Scientist: The target is a cupin domain-containing protein from Bacteroidota, possibly just one domain of it.

Target sequence: MQEITFPAGQTAPKHLHPCPVVGYIKSGSVLFQIEGQEAVILNEGDSFYEPRNTNILHFDNASKDQPMAFIAFYLKEDKEANVQII

Starting binder: SNQEKTDLKFYMDVLKKIFAKLKEIAKNDKGGDPDTKAEIRRVIRMLKKKMARLARQLKKEQN

Colleague: All structures here are modeled, so every effect on binding is a prediction, not a measurement.

Scientist: The first design changes the binder's I to M at position 25, E to W at 39 and K to W at 50. In the starting design, these meet the target's Y49, R52 and L75, respectively. What happens?

Colleague: Predicted affinity falls sharply, and the binder finds no reliable placement. Trading E39's salt bridge with R52 for a bulky ring may contribute, but there are no trustworthy contacts to check.

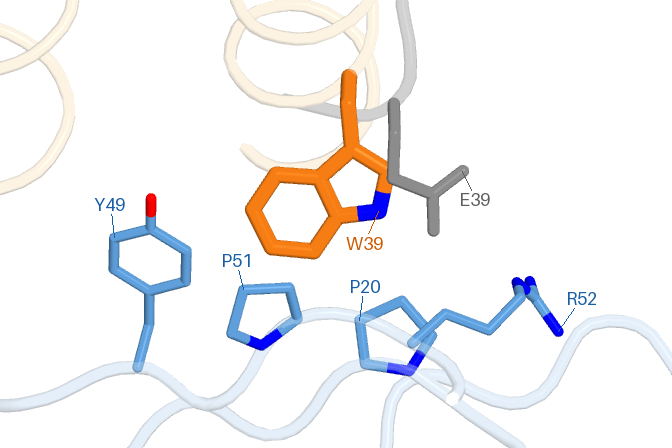
E to W at binder position 39 near target P20, Y49, P51 and R52, with old side chains gray, new ones orange and target residues blue. Here and below, any dashes link polar atoms that lie close in one sampled model; the text goes by what most predictions agree on, which may be fewer bonds.

Scientist: Back on the starting binder, what about T to H at position 36 and I to L at 40, both in the second helix? T36 has no lasting contact, and I40 rests against target Y49.

Colleague: Predicted affinity rises, and this becomes the parent, the design that later replacements build on. L40 keeps Y49, H36 grazes target R52 and T54, and binder E39 now lies against target P20 and R52. Binder R42 loses its like-charge encounter with R52, while K50 leaves target L75. A snugger fit with less repulsion could explain the gain, though neither replacement is isolated.

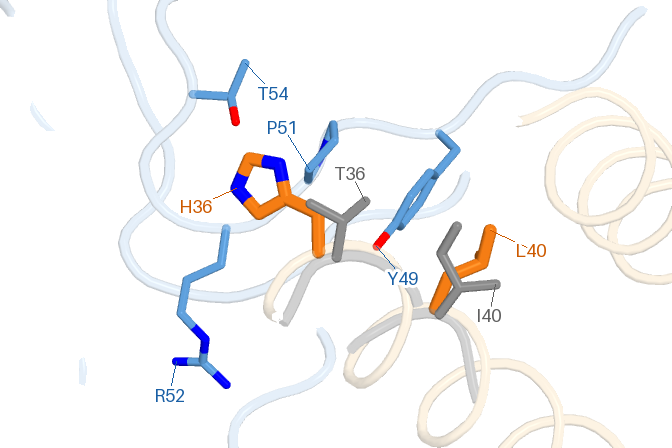
I to L at 40 and T to H at 36, with target Y49, P51, R52 and T54.

Scientist: Next are K to L at position 21, E to V at 39 and L to F at 40. In the parent, these touch target S47, the P20 and R52 pair, and Y49, respectively.

Colleague: The binder shifts, and predicted affinity falls steeply. L21 and F40 reach more of the target, but V39 only brushes target L75 and E77, without the salt bridge. Binder L22, V43 and M46 lose target Y49, P20 and L75, respectively. The added hydrophobic contacts seem to displace useful ones.

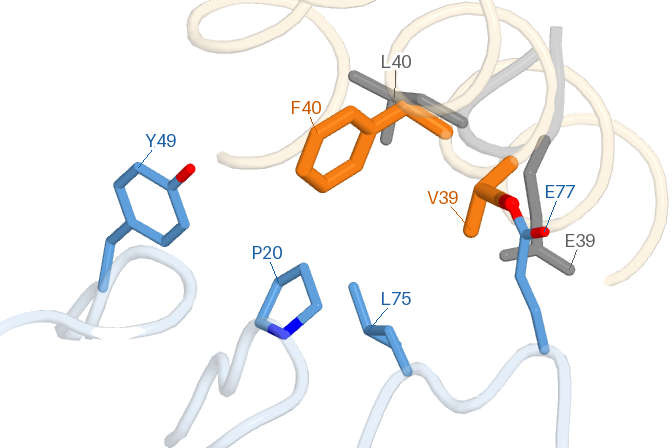
E to V at 39 and L to F at 40, with target P20, Y49, L75 and E77, the old binder overlaid on the new pose.

Scientist: How about Y to F at position 11 and H to K at 36? Y11 sits against target M1, and H36 skims target R52 and T54.

Colleague: Predicted affinity holds about level, so the parent stays. F11 keeps M1, suggesting the hydroxyl is dispensable. K36 hydrogen-bonds to T54 and the backbone of R52, but such exposed bonds may gain little over bonds to water.

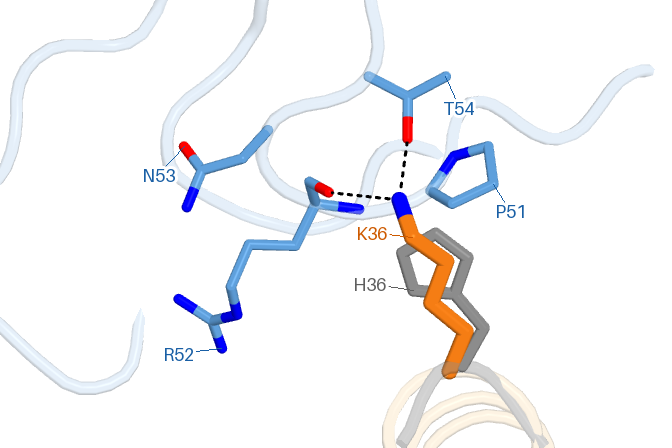
H to K at 36, with target P51, R52, N53 and T54.

Scientist: Suppose we make K to G at position 21, E to S at 39 and V to A at 43. K21 touches target S47, E39 pairs with target R52, and V43 contacts target P20 and L75.

Colleague: That brings a large fall in predicted affinity. G21 hardly reaches S47, S39 hydrogen-bonds to target Y49 instead, and A43 also moves to Y49. The smaller residues probably give up too much packing along with the charge pair, and glycine can weaken a helix.

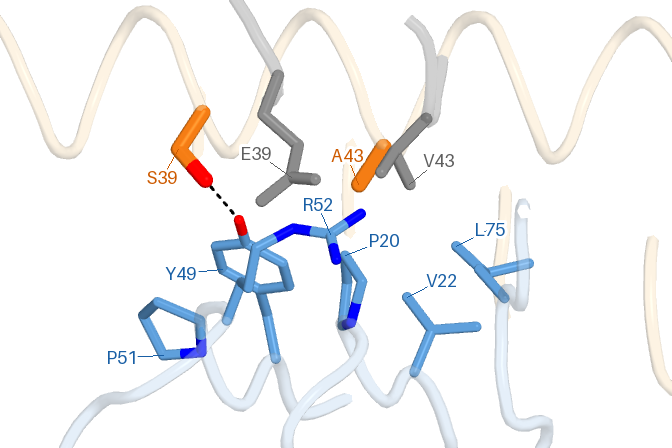
E to S at 39 and V to A at 43, with target P20, V22, Y49, P51, R52 and L75.

Scientist: And E to S at position 39 together with F to V at 10? Besides E39's link to R52, that involves F10's contact with target K26 and I71.

Colleague: Again predicted affinity falls a long way. V10 loses both partners, and S39 touches R52 without a salt bridge. Binder R42 pairs with target E77 but also comes close to the positive R52. Lost ring packing and lost charge pairing could both matter.

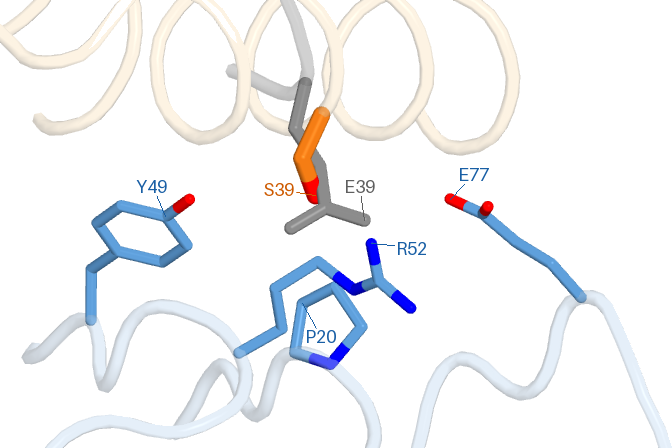
E to S at 39, with target P20, Y49, R52 and E77.

Scientist: What of Y to P at position 11, which touches target M1, and E to K at 39, beside target P20 and R52?

Colleague: Predicted affinity falls heavily. P11 still meets M1, but K39 loses hold of the target, and binder V43 leaves target L75. Lysine is likely repelled by R52, while proline may distort the first helix.

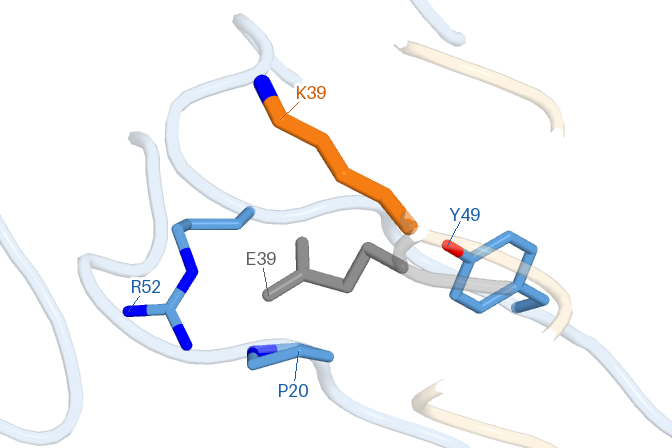
E to K at 39, with target P20, Y49 and R52.

Scientist: Take I to V at position 25, E to M at 39 and L to F at 40. I25 and L40 both lean on target Y49, and E39 holds R52.

Colleague: The fall in predicted affinity is large, and the binder moves. V25 keeps Y49, M39 lies against target P20 and L75, and F40 makes no lasting contact. Binder L15 also loses target F73. Methionine can pack but cannot pair with arginine, which may leave the second helix poorly anchored.

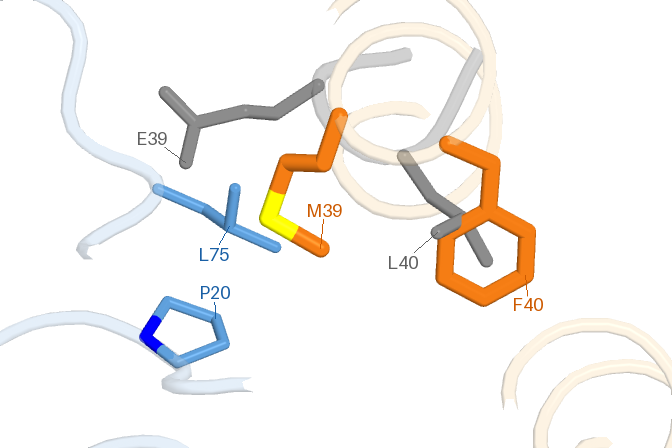
E to M at 39 and L to F at 40, with target P20 and L75, the old binder overlaid on the new pose.

Scientist: Now L to G at position 22 and E to D at 39. Binder L22 contacts target V22 and Y49, and E39 contacts P20 and R52.

Colleague: Predicted affinity falls far below the parent's. D39 preserves the salt bridge and both partners, whereas G22 loses its contacts. That points toward the missing leucine, although the shorter acid may also cost something.

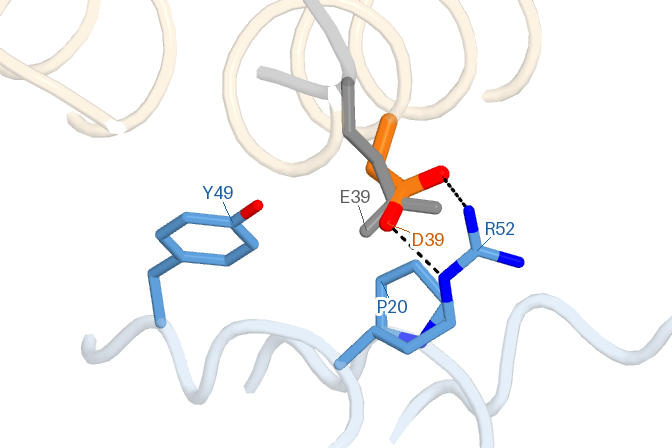
E to D at 39, with target P20, Y49 and R52.

Scientist: In the first helix, consider Y to L at position 11, L to V at 15 and I to Y at 18. Y11 meets target M1, L15 meets target F73, and I18 covers target V22, G23 and F73.

Colleague: Predicted affinity falls drastically, with no dependable bound arrangement. Tyrosine might be too large where the helix lies close over the target's strands, but that remains a guess.

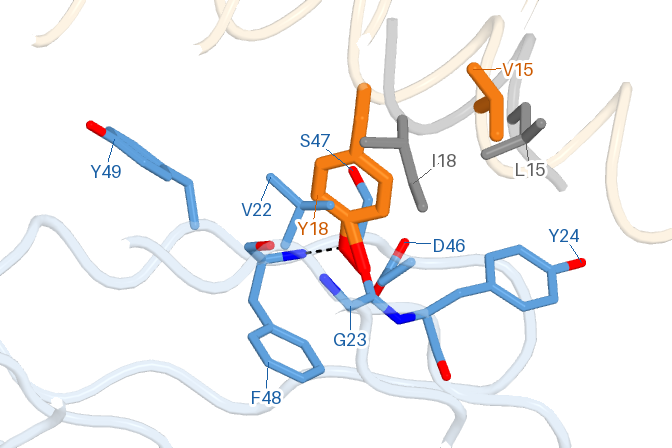
I to Y at 18 and L to V at 15, with target V22, G23, Y24, S47 and Y49.

Scientist: What about Y to E at position 11 and I to L at 18, starting from those same contacts?

Colleague: Here too, predicted affinity falls sharply. Yet E11 keeps M1, and L18 keeps V22, G23 and F73, so the contacts don't explain it. An acid may suit this nonpolar patch poorly, or isoleucine's exact shape may matter.

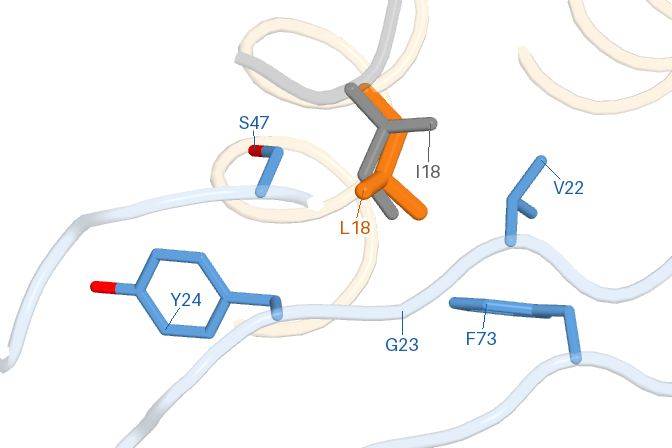
I to L at 18, with target V22, G23, Y24, S47 and F73.

Scientist: Then Y to K at position 11, D to F at 13 and M to T at 46? Y11 touches target M1, D13 has no regular partner, and M46 touches target L75.

Colleague: Predicted affinity rises, and all three replacements carry into a new parent. K11 reaches target M1 and F73, presumably through its long carbon chain. F13 settles against target Y24, binder V14 adds target I71 and F73, and T46 gives up L75. Broader nonpolar coverage of the strands is a plausible cause, though no single replacement can be credited.

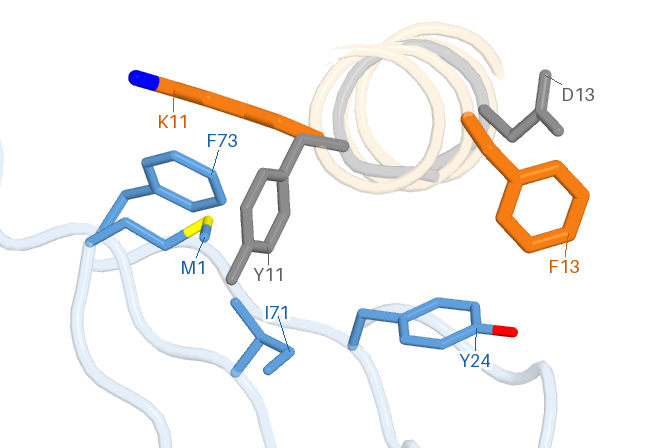
Y to K at 11 and D to F at 13, with target M1, Y24, I71 and F73.

Scientist: On that parent, we have K to L at position 5, K to E at 17 and R to H at 45. Only K17 touches the target, at Y24.

Colleague: Predicted affinity is essentially unchanged, and the parent stands. E17 still lies against Y24, while L5 and H45 stay clear. The contact probably depends on the side chain's carbons more than its charge.

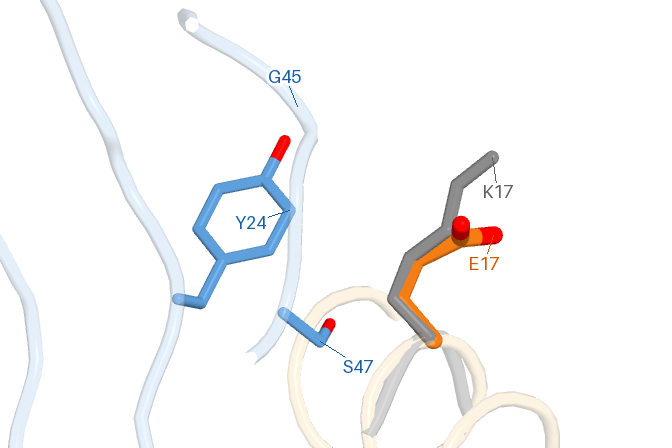
K to E at 17, with target Y24, G45 and S47.

Scientist: What about G to L at position 32, in the binder's loop, and K to Q at 59? Neither has a persistent target contact.

Colleague: There is little change in predicted affinity. Neither new side chain engages the target, which likely explains the tolerance.

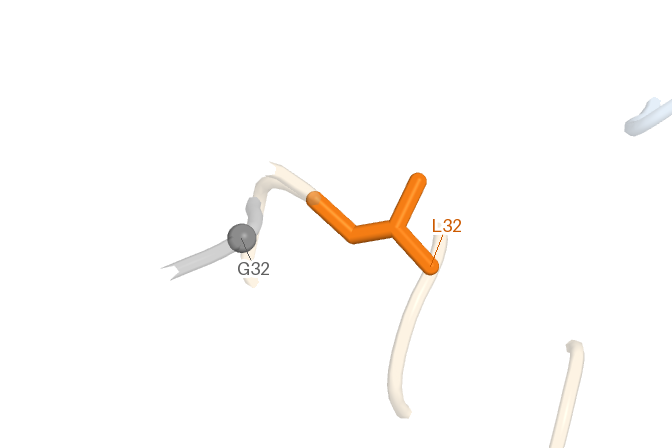
G to L at 32, with no target residue near enough to draw.

Scientist: And K to Q at position 9, F to H at 19 and Q to M at 62, also off the interface?

Colleague: Predicted affinity stays about where it was. None gains a partner, and binder I25 loses target Y49, suggesting that this particular contact is not essential.

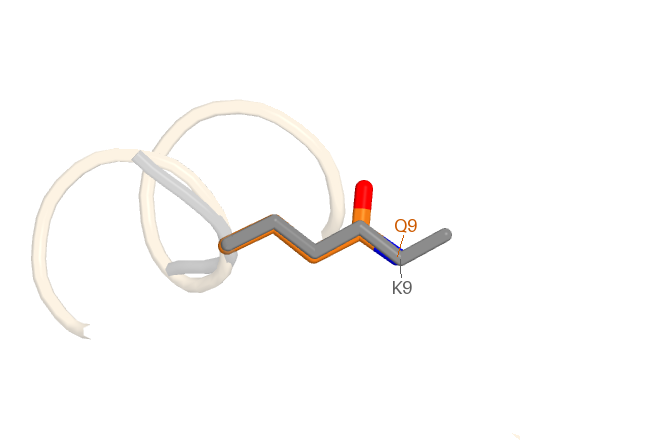
K to Q at 9, with no target residue near enough to draw.

Scientist: Try H to T at position 36 and L to W at 40. H36 lightly touches target R52 and T54, and L40 sits against target Y49.

Colleague: Predicted affinity falls. T36 makes no lasting contact and W40 only grazes Y49, while binder I18 loses target Y24 and binder L22 loses target V22. As with phenylalanine, a ring at 40 may disturb the fit, though losing histidine could contribute.

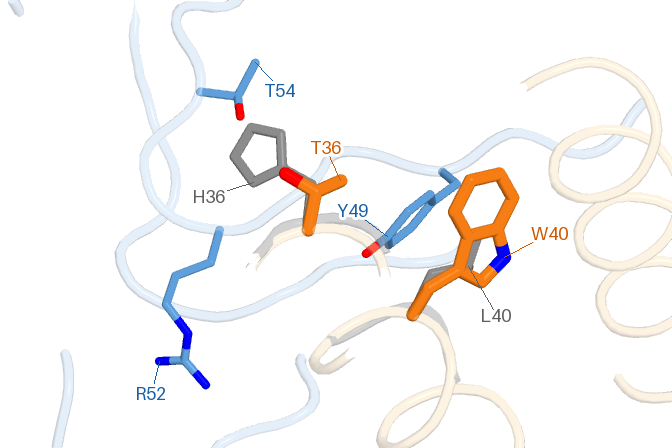
L to W at 40 and H to T at 36, with target Y49, R52 and T54.

Scientist: How do K to N at position 21, P to R at 34 and L to T at 54 fare? Of these binder residues, only K21 meets the target, at S47.

Colleague: They leave predicted affinity roughly the same. N21 keeps S47 and adds a hydrogen bond to it, while the other two remain uninvolved. That bond may simply replace one with water.

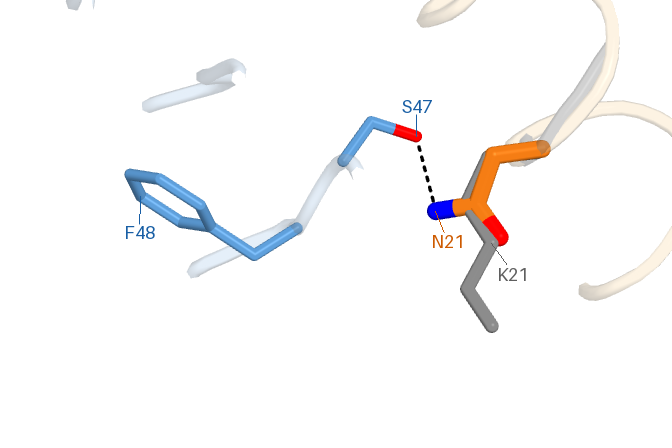
K to N at 21, with target S47 and F48.

Scientist: What about L to V at position 15, against target F73, and E to T at 39, against target P20 and R52?

Colleague: Predicted affinity falls. Both keep their neighbors, but T39 cannot form the salt bridge, and binder V14 loses target I71. Binder D35 pairs with R52 instead, perhaps softening the loss. The shorter valine may also pack less well.

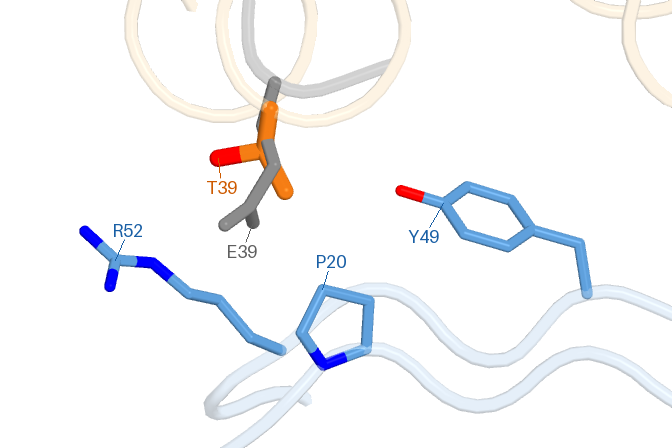
E to T at 39, with target P20, Y49 and R52.

Scientist: And N to Q at position 2, which has no target partner, with K to Q at 17, which touches target Y24?

Colleague: Predicted affinity hardly moves, so the parent is kept. Q2 stays clear and Q17 retains Y24, again suggesting that charge matters little at 17.

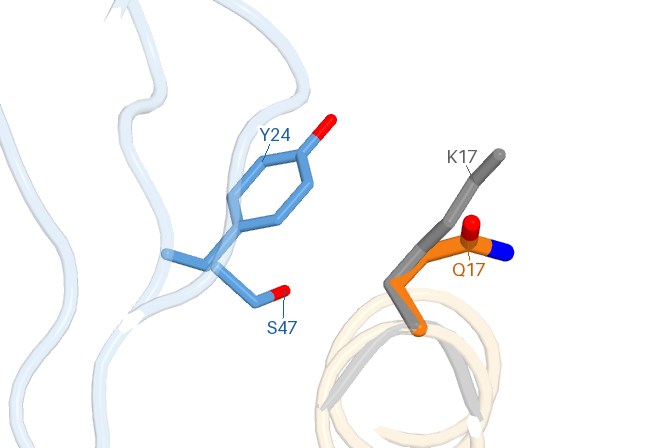
K to Q at 17, with target Y24 and S47.

Scientist: Which design comes out best overall?

Colleague: The one carrying K11, F13, H36, L40 and T46, with higher predicted affinity than the start and a confidently modeled interface.

Final binder: SNQEKTDLKFKMFVLKKIFAKLKEIAKNDKGGDPDHKAELRRVIRTLKKKMARLARQLKKEQN

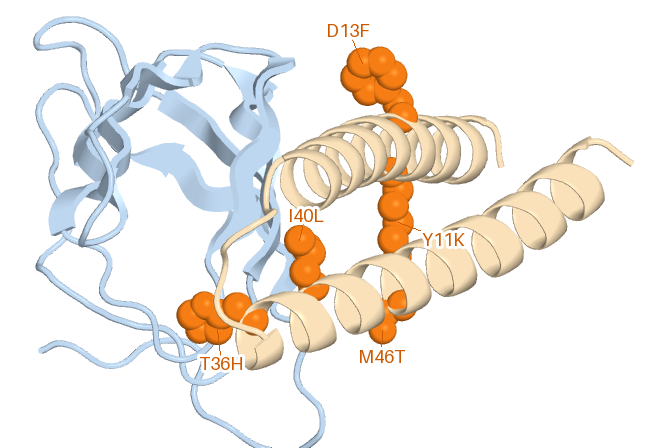
The whole final complex, with the target pale blue, the binder pale orange and side chains that differ from the start as orange spheres.

Scientist: So what does this target want from a binder?

Colleague: The predictions favor nonpolar coverage of its strands. In the binder's first helix, that means rings at 10 and 13 against target I71 and Y24, and aliphatic V14, L15, I18 and L22 across target V22, Y24, Y49 and F73. Position 11 accepts an aromatic ring or lysine beside target M1, while 17 and 21 tolerate other polar side chains.

In the second helix, they favor glutamate at 39 for target R52, leucine at 40 for target Y49, and valine at 43 for target P20 and L75. Every design replacing E39 fares worse, though always alongside other replacements. With the same caution, avoid large rings at 18 and 40, proline or an acid at 11, and shrinking the side chains at 10, 15, 22 or 43.